Mutating a minibinder against a bacterial DUF458 domain-containing protein

Target sequence: METQHETWQNMNGKIFRKSITQLVEEAIIRELAAGHRLKVCVGSDSHVYGDAINYATAVVFVREGKGAFTFIRKEREIQTISIKERMLNEVNRSVATAYAICAVLDAYGVEMEVHADINTDPEFKSNTALKDAMGYILGMGYVFKAKPFAFASSNCADMMV

Starting binder, 82 residues: SERIEGLTLVMKALREGRWEVTLSLPTRKDGRQSVTTGSRVRDPAQFARFLAPPLSEVIDAVQEANARGDPDLLRALIARLN

Structure prediction before any mutation:
């Protein structure tokens, strides 16, 4: 059996044994049949832990007027790289995910956006052991409702790293 | 006017594999200085190649402007990207 399958989970930590393409298509079919209008937002975030960088990529389904749900992929890389390289890796991870799902979204007429909040100030350290640990552990999408335009990157993915 | 603490990037997928890319500065409502570009998506490497160089340039310029305390470098960057 192939071992190239990525691992995706929901915000509650349930792990799925399906590709993001399968998860997205099944979600679209379910949600459209239920009468929802959908938009998909893709974002990533990262956090440094010693010699490792934890990345999280979120695929957020926004129901018009009815909240949201999310698929999340977590990855850990042993690397030491500049802040700029890490931010570019976040964007690249979001773009790769967006590319993997864009044909399915287009086939069903579902809009997609990629969002990134890019921190360019080396002095801007979050206070962040507590905040990052809480965000990483909670993995919950509840903050999405407060910031609909950029929340996939700053709210969901940040919460998972 | 002041230090720039980050950037917001939004990329909207358009029909036929094109993208609209908007880069906004984190200054309240007036941070709407943006660059819009289109790209054709044929594979992830080509998309990253079209986006990564201008994004890297913006990040470098913002870091330089903050390090020197010189907002004119940022204004020049924004003017060049529009």
């Amino acid at each position: 059996m192939e071992t190239q399958h990525e691992t995706w989970q929901n915000m509650n930590g349930k792990i799925f044994r399906k590709s993001i393409t399968q998860l997205v298509e099944e979600a679209i079919i379910r949600e459209l049949a239920a009468g929802h209008r959908l938009k998909v937002c893709v974002g990533s975030d990262s956090h440094v832990y010693g010699d490792a960088i934890n990345y999280a990529t979120a695929v957020v389904f926004v129901r018009e007027g009815k909240g949201a749900f999310t698929f999340i992929r977590k990855e850990r890389e042993i690397q030491t790289i500049s802040i700029k390289e890490r931010m570019l890796n976040e964007v690249n991870r979001s773009v790769a995910t967006a590319y993997a799902i864009c044909a399915v979204l287009d086939a069903y007429g579902v809009e997609m956006e990629v969002h990134a909040d890019i921190n360019t100030d080396p002095e801007f350290k979050s206070n962040t052991a507590l905040k990052d640990a809480m965000g990483y552990i909670l993995g919950m999408g509840y903050v999405f409702k407060a910031k609909p335009f950029a929340f996939a990157s700053s709210n969901c993915a940040d919460m998972m790293v | 006017s002041e230090r720039i603490e980050g950037l917001t990037l939004v990329m909207k997928a358009l029909r036929e594999g094109r993208w609209e890319v908007t880069l906004s500065l984190p200054t309240r409502k007036d941070g709407r200085q943006s660059v819009t570009t289109g790209s054709r998506v044929r594979d992830p490497a080509q998309f990253a190649r079209f986006l990564a160089p201008p994004l890297s340039e913006v990040i470098d310029a913002v870091q330089e402007a903050n390090a020197r305390g010189d907002p004119d470098l940022l204004r020049a960057l924004i003017a060049r990207l529009n």

The site on this DUF458 domain-containing protein combines a strand (M112 to D117), the loop after it, and a neighboring helical surface that includes K84, L88, V91 and V95. The binder lays its first strand alongside the target's: binder L7, L9, M11 and A13 form backbone hydrogen bonds with target I118, A116, V114 and M112, respectively. The binder's first helix meets the target's helical surface and loop. All structures and outcomes here are computed predictions, and none has been checked by experiment.

Relative to the running best, for now the starting design, would L9E be expected to raise or lower binding to the target? Lower it sharply, most likely. Binder L9, in the first strand, rests against target V91 and A116. Glutamate probably pays a heavy price for bringing a charge into this nonpolar spot, and the variant has no reliable predicted placement.

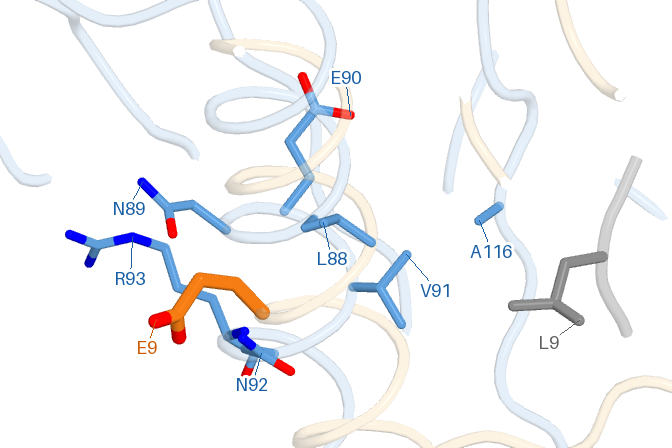
L9E laid onto the earlier design's pose near target V91 and A116, with the old side chain gray, the new one orange and target residues blue. Dashes in these pictures mark polar contacts in a single prediction; the text counts only contacts that most of the models share.

What would you expect if K12H were applied to the binder? Expect weaker binding. Binder K12, also in the first strand, lies against target E113. Histidine is shorter and mostly neutral, so it may suit this acidic neighbor less well, though the variant's own contacts are uncertain.

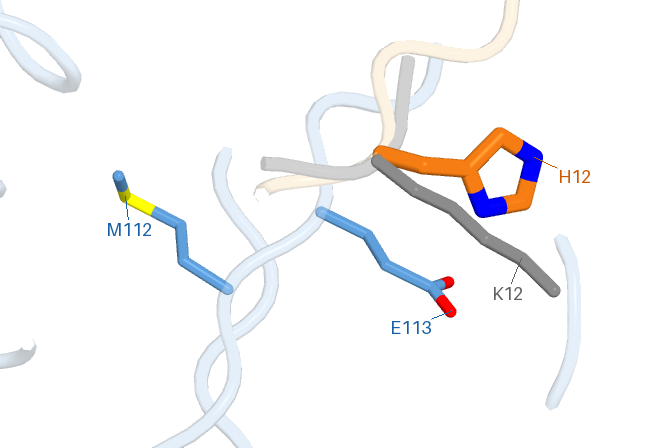
K12H overlaid on the earlier pose, with target M112 and E113.

Were the binder to carry L9H, how would it fare against the target? Likely worse than the running best. Histidine largely avoids glutamate's charge, which may be why the loss is smaller, but it still offers a polar ring where leucine meets target V91 and A116. No dependable pose emerges.

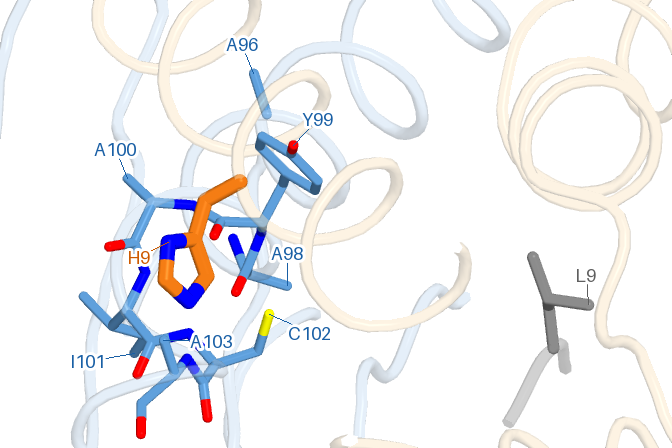
L9H overlaid on the earlier pose, with target A98, Y99 and C102.

Would D43W hurt how this binder sticks to the target? Yes, it is predicted to hurt. Binder D43 sits in a loop and only grazes target Y99. The variant cannot be placed with confidence, and so faint an original contact does not explain the loss.

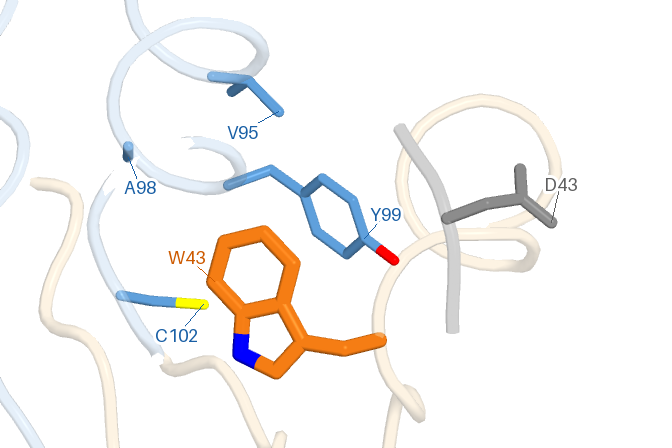
D43W overlaid on the earlier pose, with target V95, A98, Y99 and C102.

Compare the I4L variant with the running best: which binds the target more tightly? The running best is predicted to. Binder I4, in the loop before the first strand, just brushes target T120 and D121. Leucine keeps the size and moves the branch point, but its contacts are unresolved and the cause is unclear.

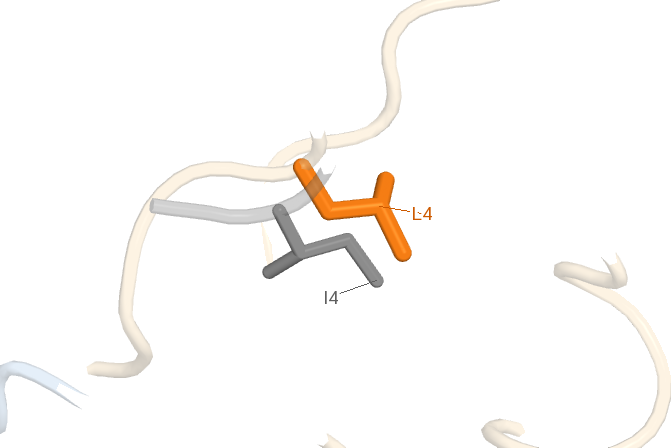
I4L overlaid on the earlier pose, with no target residue close enough to draw.

Would M11W be expected to raise or lower binding relative to the running best? Lower it greatly, most likely. Binder M11 nestles against target V95 and V114 while its backbone pairs with V114. A broad, rigid tryptophan may not fit where flexible methionine does, which could push the strands apart and explain why the variant finds no clear pose.

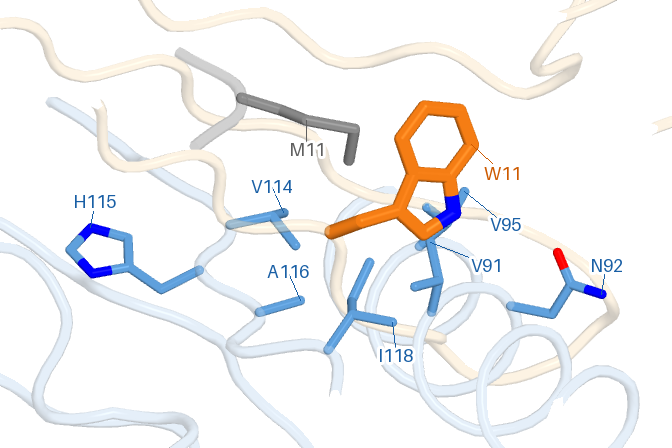
M11W overlaid on the earlier pose, with target V91, V95 and V114.

What would you expect from L55I? Expect weaker binding, probably. Binder L55, in the first helix, presses on target L88 and V91. The variant's placement is uncertain, but isoleucine branches closer to the backbone, so it may fit this patch less well and is generally less at home in a helix.

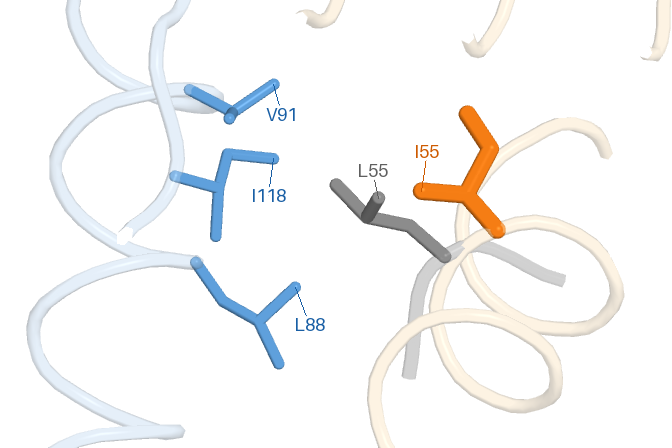
L55I overlaid on the earlier pose, with target L88, V91 and I118.

Were the binder to carry D43V, how would it fare? Likely far worse than the running best. As with tryptophan, no convincing pose results, and the aspartate's slight contact with target Y99 explains little. Both mutations replace a charged loop residue with a hydrophobic one, so the aspartate may help the binder's own loop hold its shape.

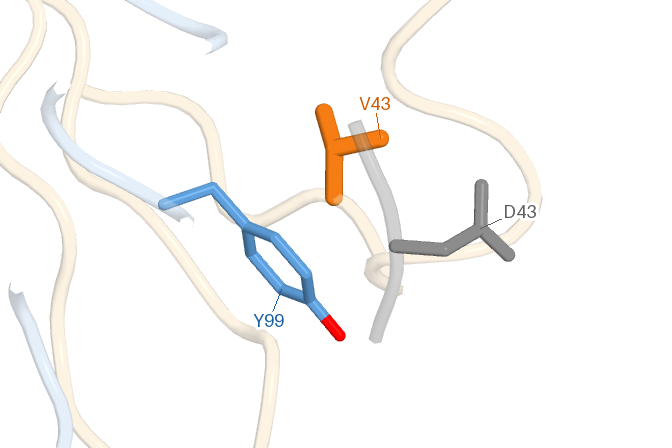
D43V overlaid on the earlier pose, with target Y99.

Would L9Y hurt how the binder sticks to the target? Yes, it is predicted to hurt badly. Tyrosine brings a large ring and a hydroxyl to leucine's place beside target V91 and A116, and the complex becomes uncertain. Together with glutamate and histidine, this suggests that the position needs a nonpolar side chain of moderate size.

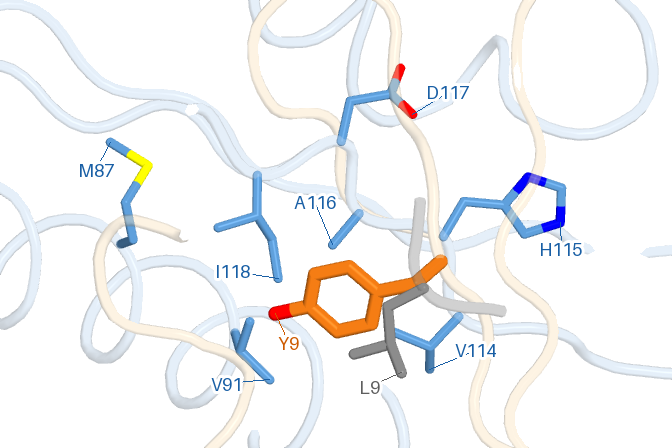
L9Y overlaid on the earlier pose, with target M87, V91, A116 and I118.

Compare the V62F variant with the running best: which binds more tightly? The V62F variant is predicted to. In the binder's first helix, V62 touches target T120, whereas F62 lies against target N119. The pose shifts, and binder L9 gains a contact with target I118. The larger ring may seat the binder more snugly along the target's loop. V62F is carried forward as the running best.

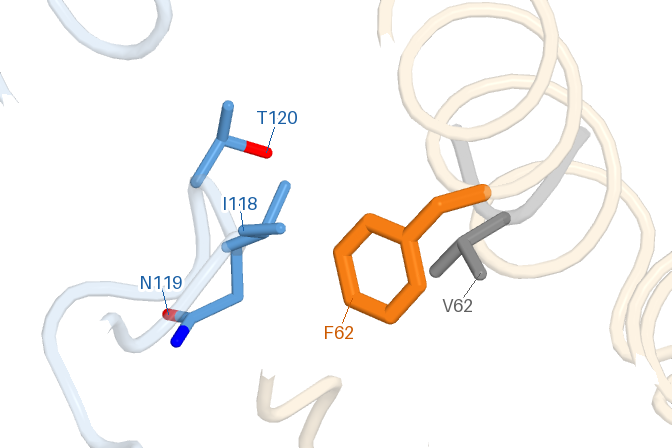
V62F with target I118, N119 and T120.

Relative to this running best, would K12Y be expected to raise or lower binding? Lower it steeply, most likely. Binder K12 now touches target E111 and E113 and forms a salt bridge with E111. Tyrosine cannot make that bridge and, like histidine, yields no trustworthy pose. Both results suggest that this acidic patch prefers a flexible, positive side chain.

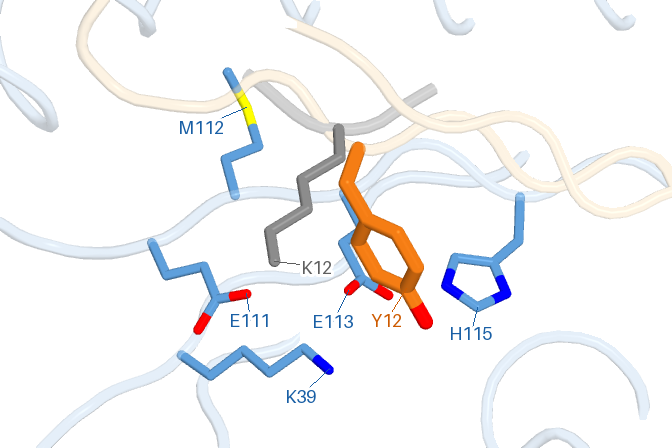
K12Y overlaid on the earlier pose, with target K39, E111 and E113.

What would you expect if I59Y were applied to the binder? Expect much stronger binding, probably. Binder I59, in the first helix, contacts target K84, L88 and I118, while Y59 lies against target K84 and M87. The pose shifts, and binder Q63 loses its contact with target T120. The aromatic face may fit the long lysine and methionine side chains well enough to outweigh what is lost. I59Y joins V62F in the running best.

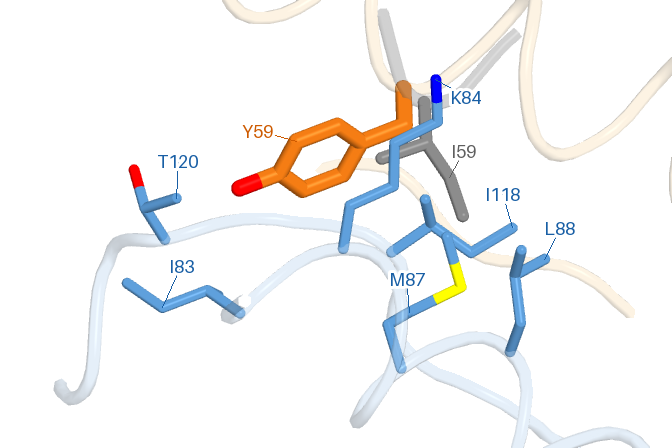
I59Y with target K84, M87, L88 and I118.

Were the binder to carry N66L, how would it fare? Likely far worse than the running best. Binder N66, farther along the first helix, has no consistent contact with the target, and the leucine variant cannot be reliably placed. The contacts leave this result unexplained.

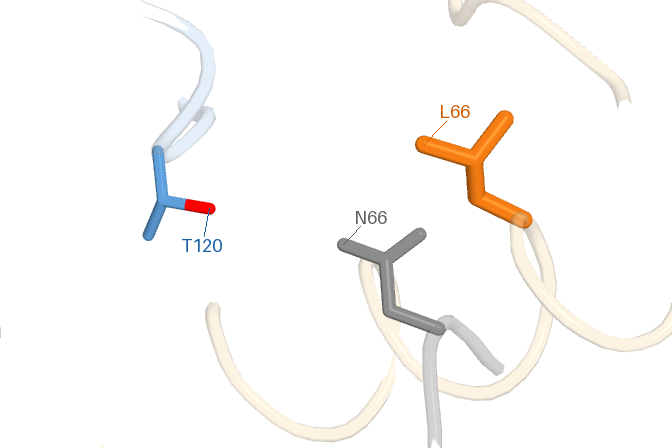
N66L overlaid on the earlier pose, with target T120.

Would T8R hurt the binder's hold on the target? Yes, it is predicted to hurt a great deal. Binder T8, in the first strand, rests on target S126 in the running best. Threonine is compact and favors strands, whereas a long, charged arginine might crowd the target's loop, although there is no firm pose to confirm this.

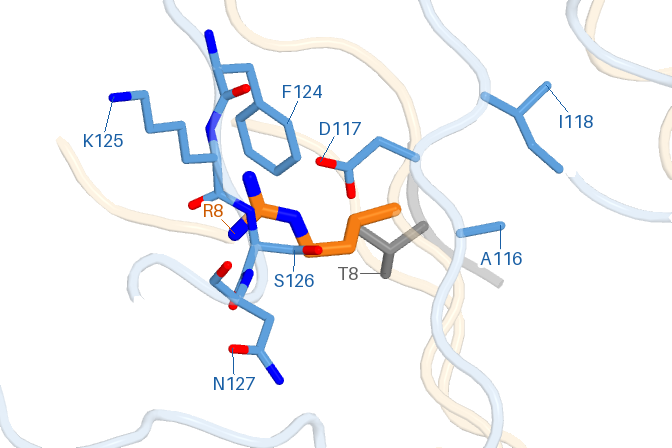
T8R overlaid on the earlier pose, with target D117, F124 and S126.

Compare the P44V variant with the running best: which binds more tightly? The running best, by a wide predicted margin. Binder P44, a loop residue, touches target Y99 in the starting design but has no stable target contact in the running best. The variant's placement is unclear too, so contacts offer no answer; proline's rigidity may support the binder's own fold.

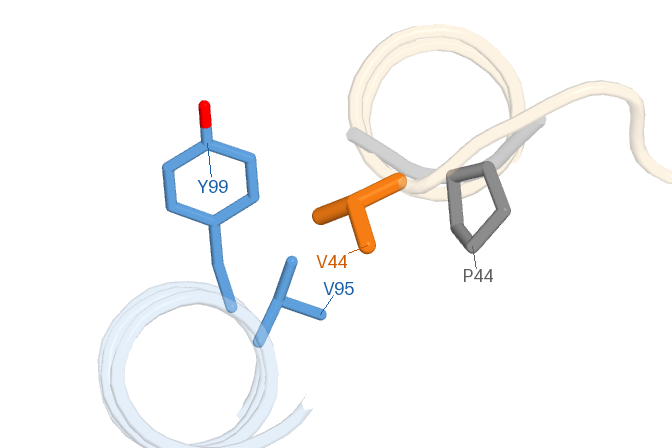
P44V overlaid on the earlier pose, with target V95 and Y99.

Would A13L be expected to raise or lower binding relative to the running best? Lower it substantially, most likely. Binder A13, in the first strand, touches target M112 and pairs with its backbone. Leucine keeps both interactions and also reaches target C102. The pose shifts, bringing binder E5, P44 and Y59 against target F124, Y99 and T120, respectively. These added contacts do not account for the loss; perhaps the bulkier side chain forces a poorer overall fit.

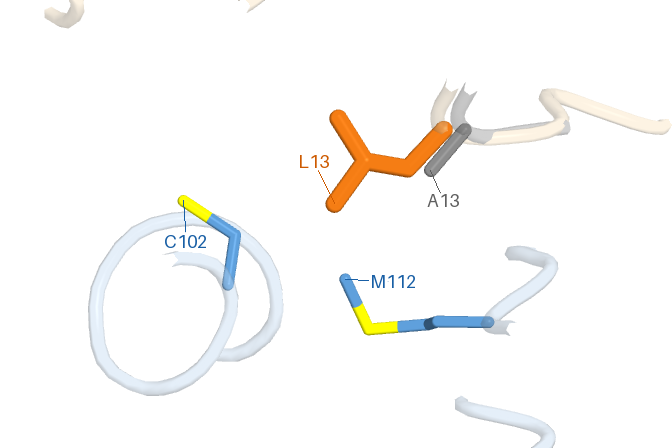
A13L with target C102 and M112.

What would you expect if G6P were applied to the binder? Expect much weaker binding. Binder G6, just before the first strand, only skims target N119. Proline restricts a backbone that glycine leaves flexible, which may disturb the approach to the target's strand. The variant's contacts are too uncertain to tell.

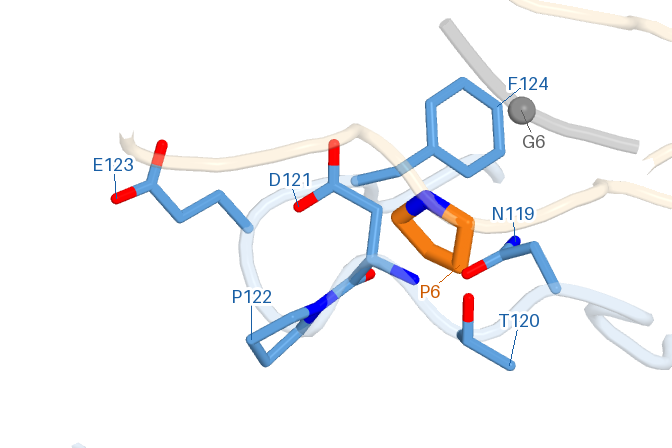
G6P overlaid on the earlier pose, with target N119, T120, D121 and F124.

The best design overall carries V62F and I59Y. It is predicted to bind far better than the starting design, and its interface is modelled with confidence.

Final sequence: SERIEGLTLVMKALREGRWEVTLSLPTRKDGRQSVTTGSRVRDPAQFARFLAPPLSEVYDAFQEANARGDPDLLRALIARLN

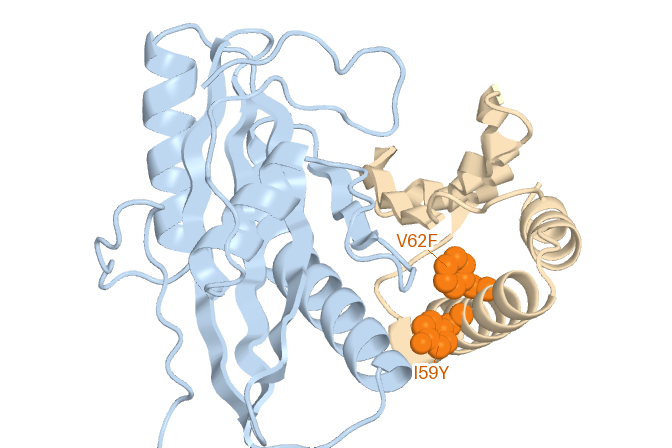
The final complex, with the target pale blue, the binder pale orange and the side chains from V62F and I59Y as orange spheres.

The predictions favor a binder strand that pairs with the target's backbone through L7, L9, M11 and A13. Along it, they favor a medium-sized nonpolar residue at 9, a flexible nonpolar one at 11, a small one at 13, compact threonine at 8, and a positive side chain at 12 beside the target's glutamates. In the binder's first helix, they favor leucine at 55 against target L88 and V91, and aromatic rings at 59, against target K84 and M87, and at 62, against target N119. Binder S56 and D60 add a hydrogen bond and a salt bridge to target K84, though no trial varies them.

The predictions argue against bulkier side chains along the paired strand, polar or charged ones at binder position 9, and loss of the charge at 12. They also favor keeping binder I4, G6, D43, P44 and N66, where every mutation tried lowers predicted binding despite little direct contact with the target.